Mutating a minibinder against a phage ORF5 protein

The target is the phage ORF5 protein from Turicimonas muris: MNEFTNTSTDNSKFLFAIFDSVANEYNPPVAFPSVAVAVRFFGDLCKKDPVISAHPADFRLDWIGSFNCSSGFIVSLDKPGIVAKASDFFPTE

The starting design is an 84-residue minibinder: GYERELAGLSPEERIDEAFRRAADVYRRVKDPREKSRQALDLLRVAARAARTEDQRRAARALLRVLESDPDASAYLDEARGLLQ

Computed backbone of the complex, before any changes:
Amino acid sequence: MNEFTNTSTDNSKFLFAIFDSVANEYNPPVAFPSVAVAVRFFGDLCKKDPVISAHPADFRLDWIGSFNCSSGFIVSLDKPGIVAKASDFFPTE
Amino acid sequence: GYERELAGLSPEERIDEAFRRAADVYRRVKDPREKSRQALDLLRVAARAARTEDQRRAARALLRVLESDPDASAYLDEARGLLQ
């Protein structure tokens, strides 16, 4: 029996969630077709959201798992992986 | 290696597949040396595939995921160099 899927490009999307370190909690997850789309979305949100833009050190985007669009099943990572910090989008130059 | 396996994919697809394969490596591979070797190969694929700034940020995101791994110290200097 194959214990992991050999269809890693099968109809699956990446699940991400924004972590607020002051509140110590994640926002509800959002699914994206690619990591680059998710990071761009997060960067745009950081610039538009007045709380995030005022406190970028408090927010990050974490990769938490995958969503299979064919089955509806979610597979979580063993632990979230940090993929972007809000401060990445506010250079100090 | 992974470069050959993923060569038929577009740059964005190569980066995404590198993320998926990295998650599998961390779940399945128990030998720290082999884990580090495979993770670094996947980062090389992502770094070399990136063309746009969004894609470069995605490749750097894989580096951050790898940096959070307690077994990562063996390859971090080389990994950081791939994205400088």

All structures and binding outcomes here come from computation, and none has been measured.

1. The design with D54I+S68F scores below the starting design, which remains the working design. Binder D54, on helix 4, lies against the target's R40. Isoleucine keeps that contact and adds target A36, but cannot complement arginine's positive charge. Further along the helix, F68 reaches target I82, where serine had no stable partner, while binder E12 loses its packing against target S34. With both mutations present, the loss cannot be assigned to either.

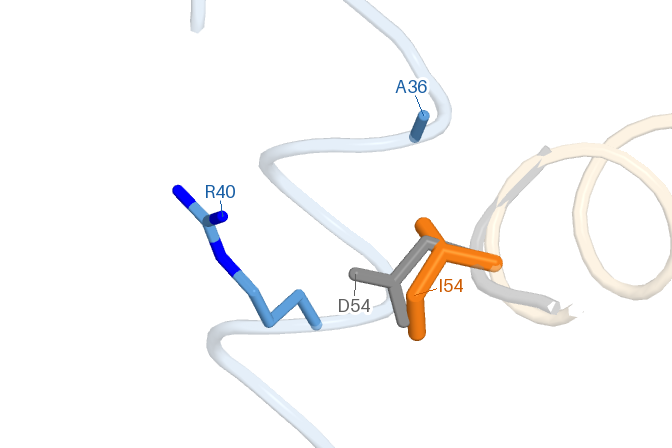
D54I beside target A36 and R40, with the old side chain in gray, the new one in orange and target residues in blue. Only one of the repeated predictions is pictured each time, with dashes for its possible hydrogen bonds; the discussion ignores those that don't recur across predictions.

2. E12K reduces predicted binding and is dropped. Binder E12, on helix 2, rests against S34 in a target loop and hydrogen bonds to it. Lysine only grazes that serine and, unlike glutamate, cannot accept a hydrogen bond from it. A new contact between binder R27 and target V75 apparently does not compensate.

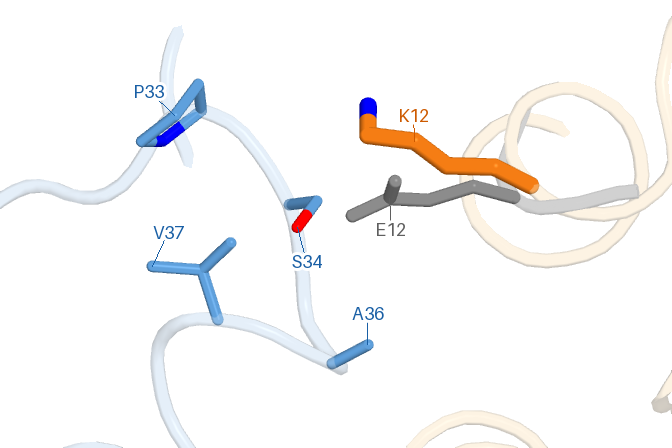
E12K with target P33, S34, A36 and V37.

3. With F19W, the binder is predicted to bind worse, so phenylalanine stays. Binder F19, on helix 2, sits against a hydrophobic patch formed by target F14, V35 and W63. Tryptophan keeps these partners and adds target V83, and binder R27 again meets target V75. However, binder E12 loses its hold on target S34, and binder D16 no longer packs against target F14. The larger ring may be disturbing the fit of the neighboring helical turns.

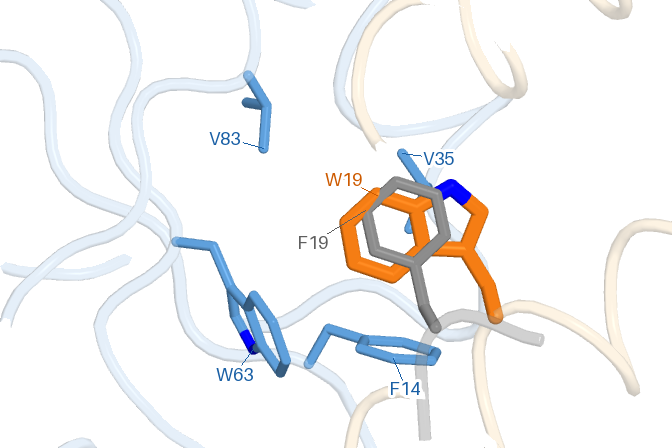
F19W among target F14, V35, W63 and V83.

4. S68Y leaves predicted binding essentially unchanged and is not kept. Tyrosine reaches from a previously unengaged position to target I82 and K85, and hydrogen bonds to the lysine. Meanwhile, binder R57 loses contact with target V39. The gain and the loss may offset each other, so a new hydrogen bond need not mean a better design.

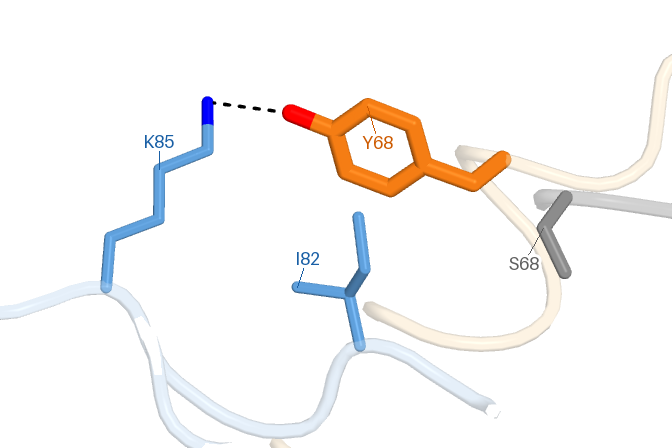
S68Y next to target I82 and K85.

5. S68A improves predicted binding, and this becomes the working design. Neither serine nor alanine makes a lasting contact with the target, so the interface offers no direct explanation. Alanine favors a helical backbone more than serine does, and it may steady helix 4, which carries much of the binding surface.

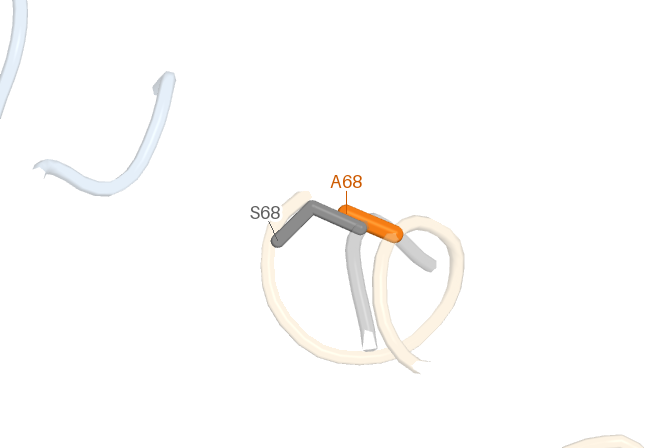
S68A, with no target residue near enough to be drawn.

6. The F19L design scores far below the working design and is discarded. The model can no longer place the binder reliably, so there are no new contacts to inspect. Leucine is hydrophobic but smaller than phenylalanine and lacks its flat ring. In this sequence context, it may cover target F14, V35 and W63 too poorly to hold the complex in place.

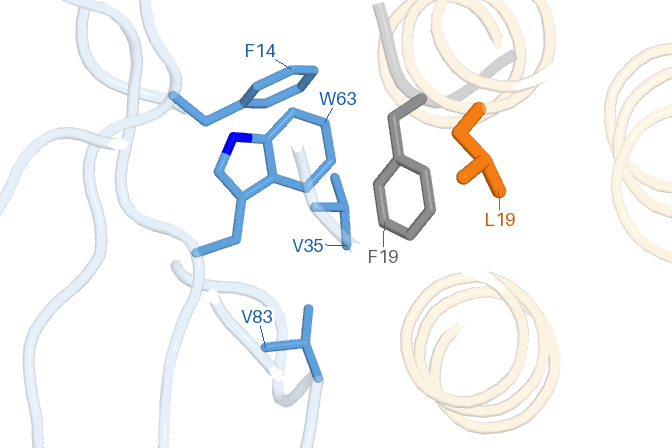
F19L overlaid on the earlier design's pose, with target F14, V35, W63 and V83.

7. Predicted binding is greatly reduced by D16H, which is also dropped. Binder D16, on helix 2, fits against target F14 and S34 and hydrogen bonds to the backbone of target V35. A short carboxylate is well suited to accepting a bond from a backbone amide, and histidine's bulkier ring probably cannot reproduce that geometry. This remains an inference, since the mutant has no dependable modelled position on the target.

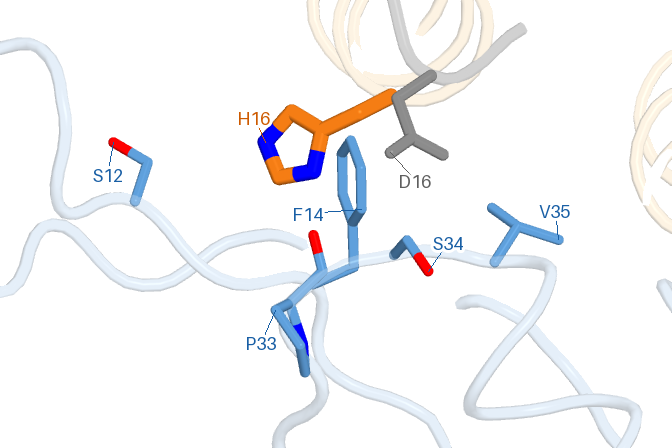
D16H with target S12, F14, P33, S34 and V35.

8. R57L+A58S is predicted to bind much worse, and the working design stays as it is. Both positions are on helix 4, where binder R57 lies along target V39 and F89, and binder A58 nestles against target V35 and A36. Leucine shortens the reach of the first, while serine brings a hydroxyl into a nonpolar contact at the second. Either could be harmful, and the binder's placement becomes too uncertain to tell which.

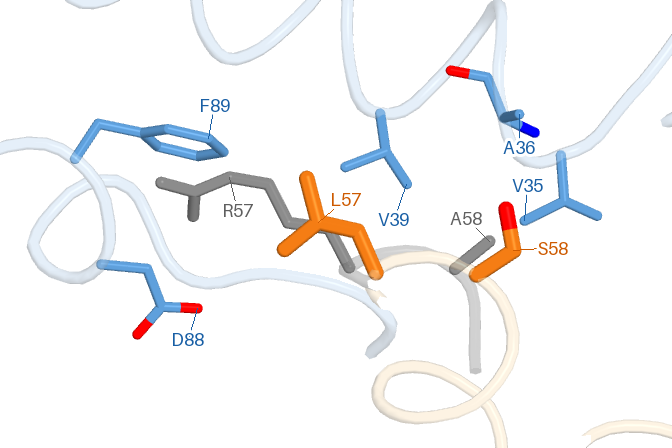
R57L+A58S with target V35, A36, V39, D88 and F89.

9. D24E scores about level with the working design and is not adopted. Neither acid at this helix 2 position engages the target consistently. The mutation preserves the charge and adds only a methylene group, so little change is reasonable.

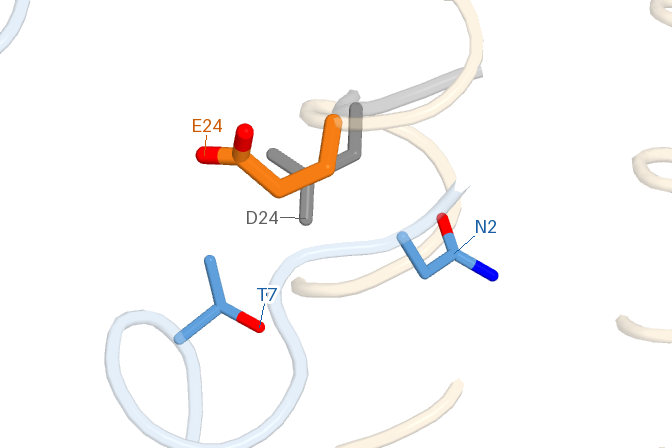
D24E with target N2 and T7.

10. R57L alone reduces predicted binding, and arginine is retained. Leucine still touches target V39 but no longer reaches target F89. Arginine's long chain and flat guanidinium group can pack against an aromatic ring, which may explain why a more hydrophobic residue does less well. The loss is milder than in design 8, suggesting that A58S added to the damage there, at least in combination with R57L.

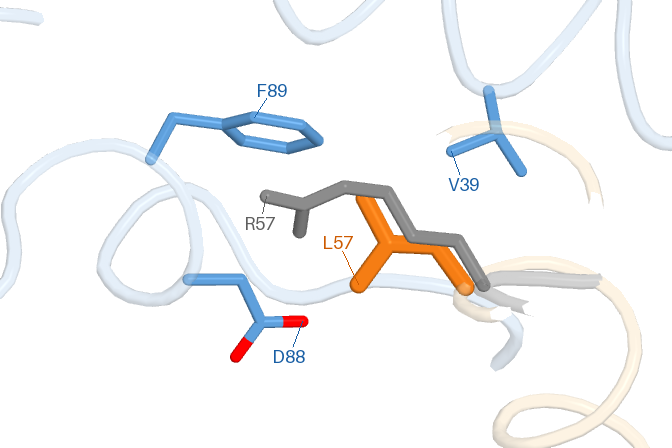
R57L near target V39, D88 and F89.

11. E12D is predicted to bind worse and is set aside. Aspartate keeps the negative charge, but loses the hydrogen bond and packing with target S34 and merely brushes target A36. Taken with E12K, this suggests that the position needs both a hydrogen bond acceptor and enough length to deliver it.

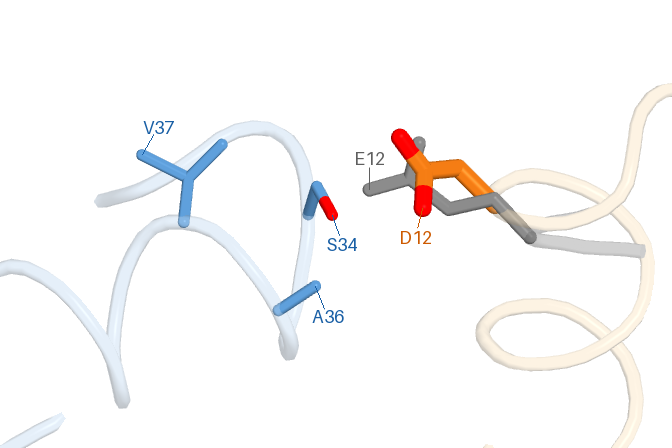
E12D beside target S34, A36 and V37.

12. The R20F+R64E design scores far below the working design, and neither mutation is kept. Binder R20, on helix 2, packs against target F14. Binder R64, on helix 4, lies against target I82 and K85 and forms a salt bridge with target D88. Glutamate would turn that attraction into repulsion, and a rigid phenyl ring might fit poorly in place of the flexible R20. No reliable complex emerges, and the two effects cannot be separated.

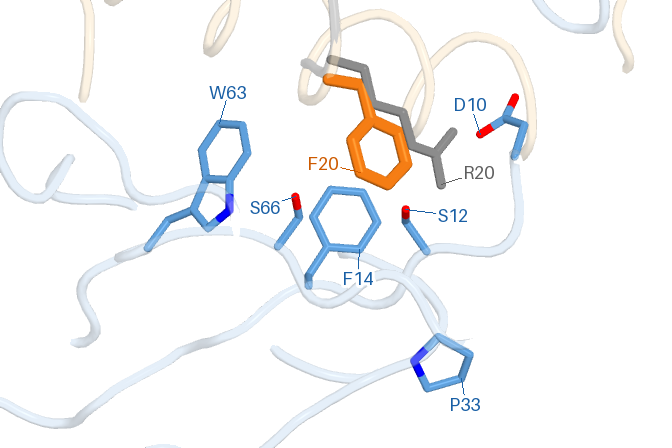
R20F with target D10, S12, F14, P33, W63 and S66.

13. With E12N+R57P, predicted binding is sharply reduced, and the pair is rejected. The model finds no convincing arrangement for the two proteins. Asparagine is shorter than glutamate and may miss target S34, as aspartate did. Proline gives up arginine's reach to target V39 and F89, and could distort helix 4 because it lacks a backbone amide hydrogen. Both are plausible causes.

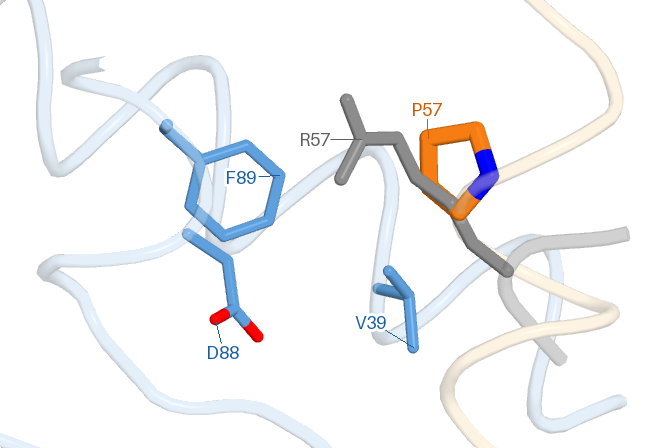
R57P near target V39, D88 and F89.

14. F19Q is predicted to bind far worse, so the working design keeps F19. Glutamine offers a polar amide where phenylalanine presented a nonpolar ring to target F14, V35 and W63. Burying an amide without hydrogen bond partners is costly, which probably contributes, although the modelled complex is too uncertain to show it.

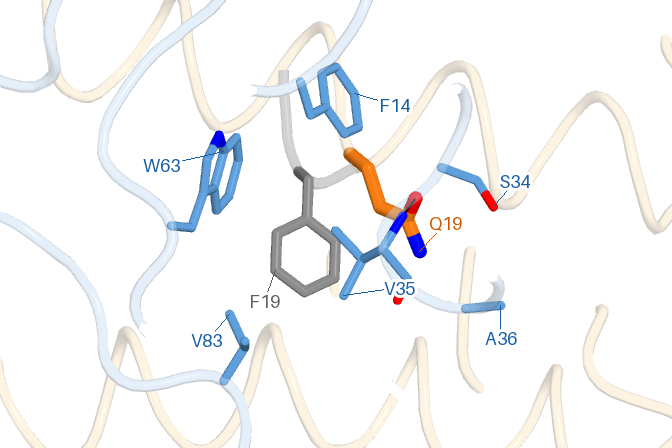
F19Q among target F14, S34, V35, A36, W63 and V83.

15. A23L scores below the working design and is not carried forward. Binder A23, a helical turn beyond F19, touches target W63. Leucine keeps that contact and extends to target V75 and L77, and binder R27 also meets V75. On helix 4, however, binder V65 loses target G81. As with F19W, extra bulk gains contacts locally and loses them elsewhere, perhaps by shifting how the binder sits.

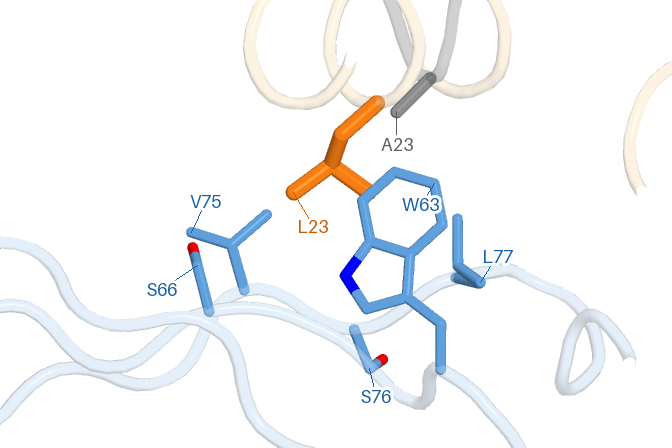
A23L with target W63, S66, V75, S76 and L77.

16. On its own, D54I reduces predicted binding and is dropped. In the working design, binder D54 both packs against target R40 and forms a salt bridge with it. Isoleucine preserves the packing and adds target A36, but the charge pairing is gone. That pairing appears to be worth more than the added nonpolar contact, and D54I could account for the loss in design 1.

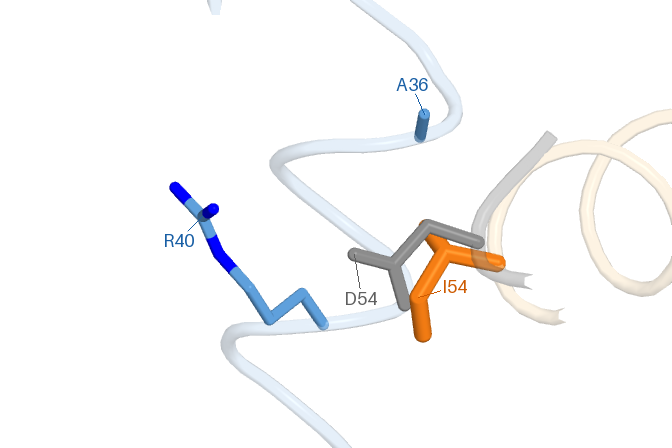
D54I beside target A36 and R40.

17. F19L+Y26L scores above the working design and replaces it. Binder L19 now contacts target F14, V35 and W63, just as phenylalanine did. Binder Y26, on helix 2, only skimmed target D78, and L26 has no persistent target contact, but the neighboring binder R27 now packs against D78. Binder R64 also comes close to the like-charged target K85. This design differs from design 6 only by Y26L, so that mutation is what makes leucine tolerable at position 19. Removing the tyrosine may give R27 room to reach the target loop, or may change the binder's own packing.

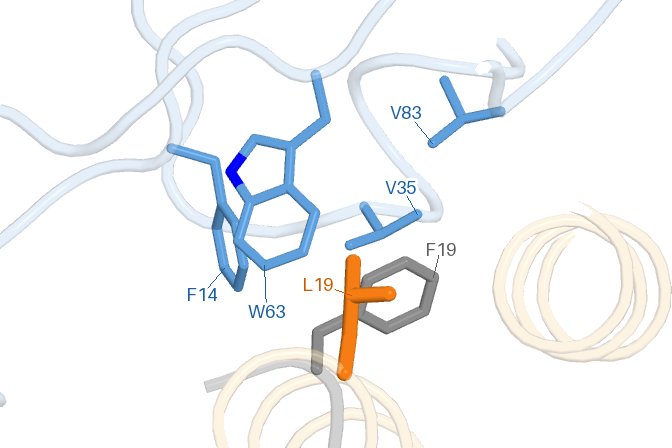
F19L among target F14, V35, W63 and V83.

18. L19F improves predicted binding further, giving a new working design that retains L26 and A68. The restored phenylalanine has the same partners as leucine: target F14, V35 and W63. Binder V65 now also reaches W63, and the close approach of binder R64 to target K85 disappears. The ring seems to seat the binder better. Thus the gain in design 17 came from Y26L, which masked the cost of F19L.

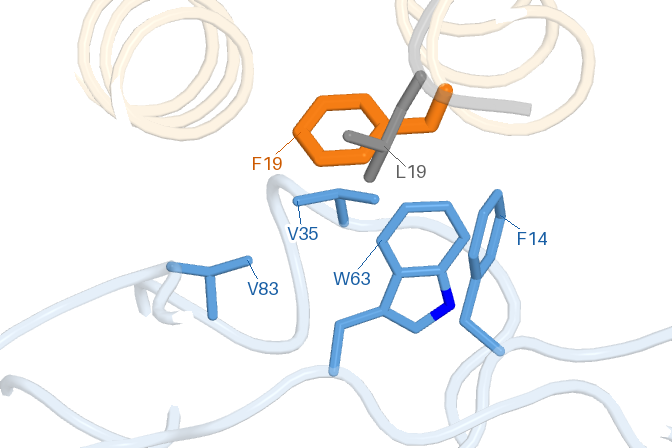
L19F among target F14, V35, W63 and V83.

19. F19H is predicted to bind worse and is not kept. Histidine holds on to target V35 and W63 but loses target F14, and binder V65 slips away from W63. Its ring is smaller and more polar than phenylalanine's, so aromatic character alone seems insufficient for this patch.

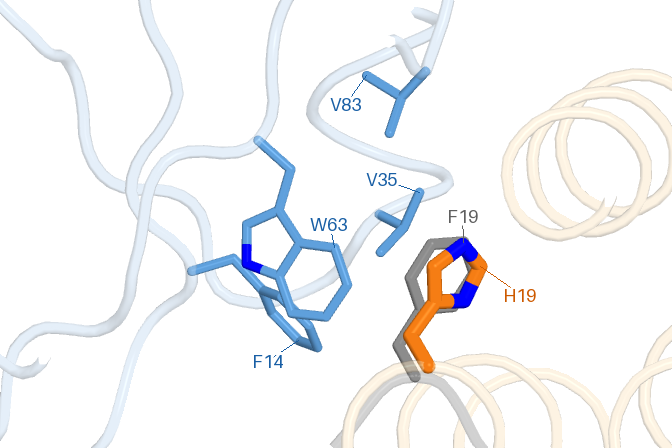
F19H among target F14, V35, W63 and V83.

The best design overall is design 18, which carries Y26L+S68A and is predicted to bind far better than the starting design: GYERELAGLSPEERIDEAFRRAADVLRRVKDPREKSRQALDLLRVAARAARTEDQRRAARALLRVLEADPDASAYLDEARGLLQ

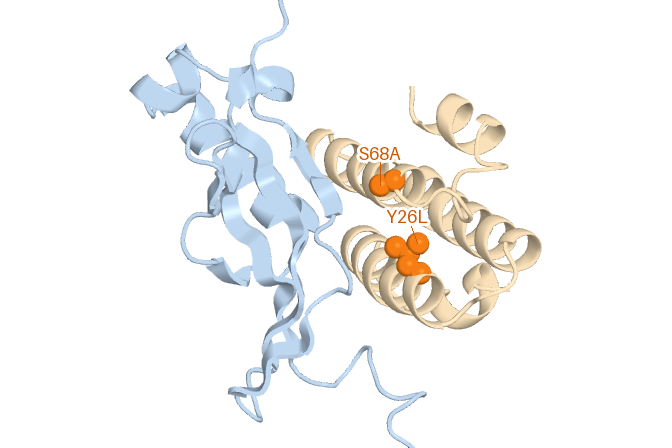
The whole final complex, with the target in pale blue, the binder in pale orange and the side chains that differ from the start as orange spheres.

The predictions favor a binder that lays helices 2 and 4 over the target's hydrophobic surface, with phenylalanine at position 19 against target F14, V35 and W63. Tryptophan appears too large, glutamine and histidine too polar, and leucine a poorer fit that is tolerated alongside Y26L. Small nonpolar residues complete the packing: binder A23 against target W63, A58 against target V35 and A36, and the untested A61 and V65 against target V83 and against target W63 and G81, respectively.

Around this center, the predictions favor longer or charged side chains matched to their partners. Binder E12 needs the reach to hydrogen bond with target S34, D16 supplies a compact acceptor for the backbone of target V35, D54 pairs with target R40, and R57 spans target V39 and F89. In the final model, binder R27 forms a salt bridge with target D78 and a hydrogen bond to the backbone of target S76, R64 pairs with target D88, and R20 rests on target F14, though none of these three arginines was mutated alone.

The modelled results argue against adding bulk at positions 16, 19 and 23, shortening E12 or R57, and replacing the acids at 12 and 54 with basic or hydrophobic residues, respectively. They favor leucine at 26 and alanine at 68, although neither holds a steady contact with the target, probably because these residues help the binder present the contacts that matter.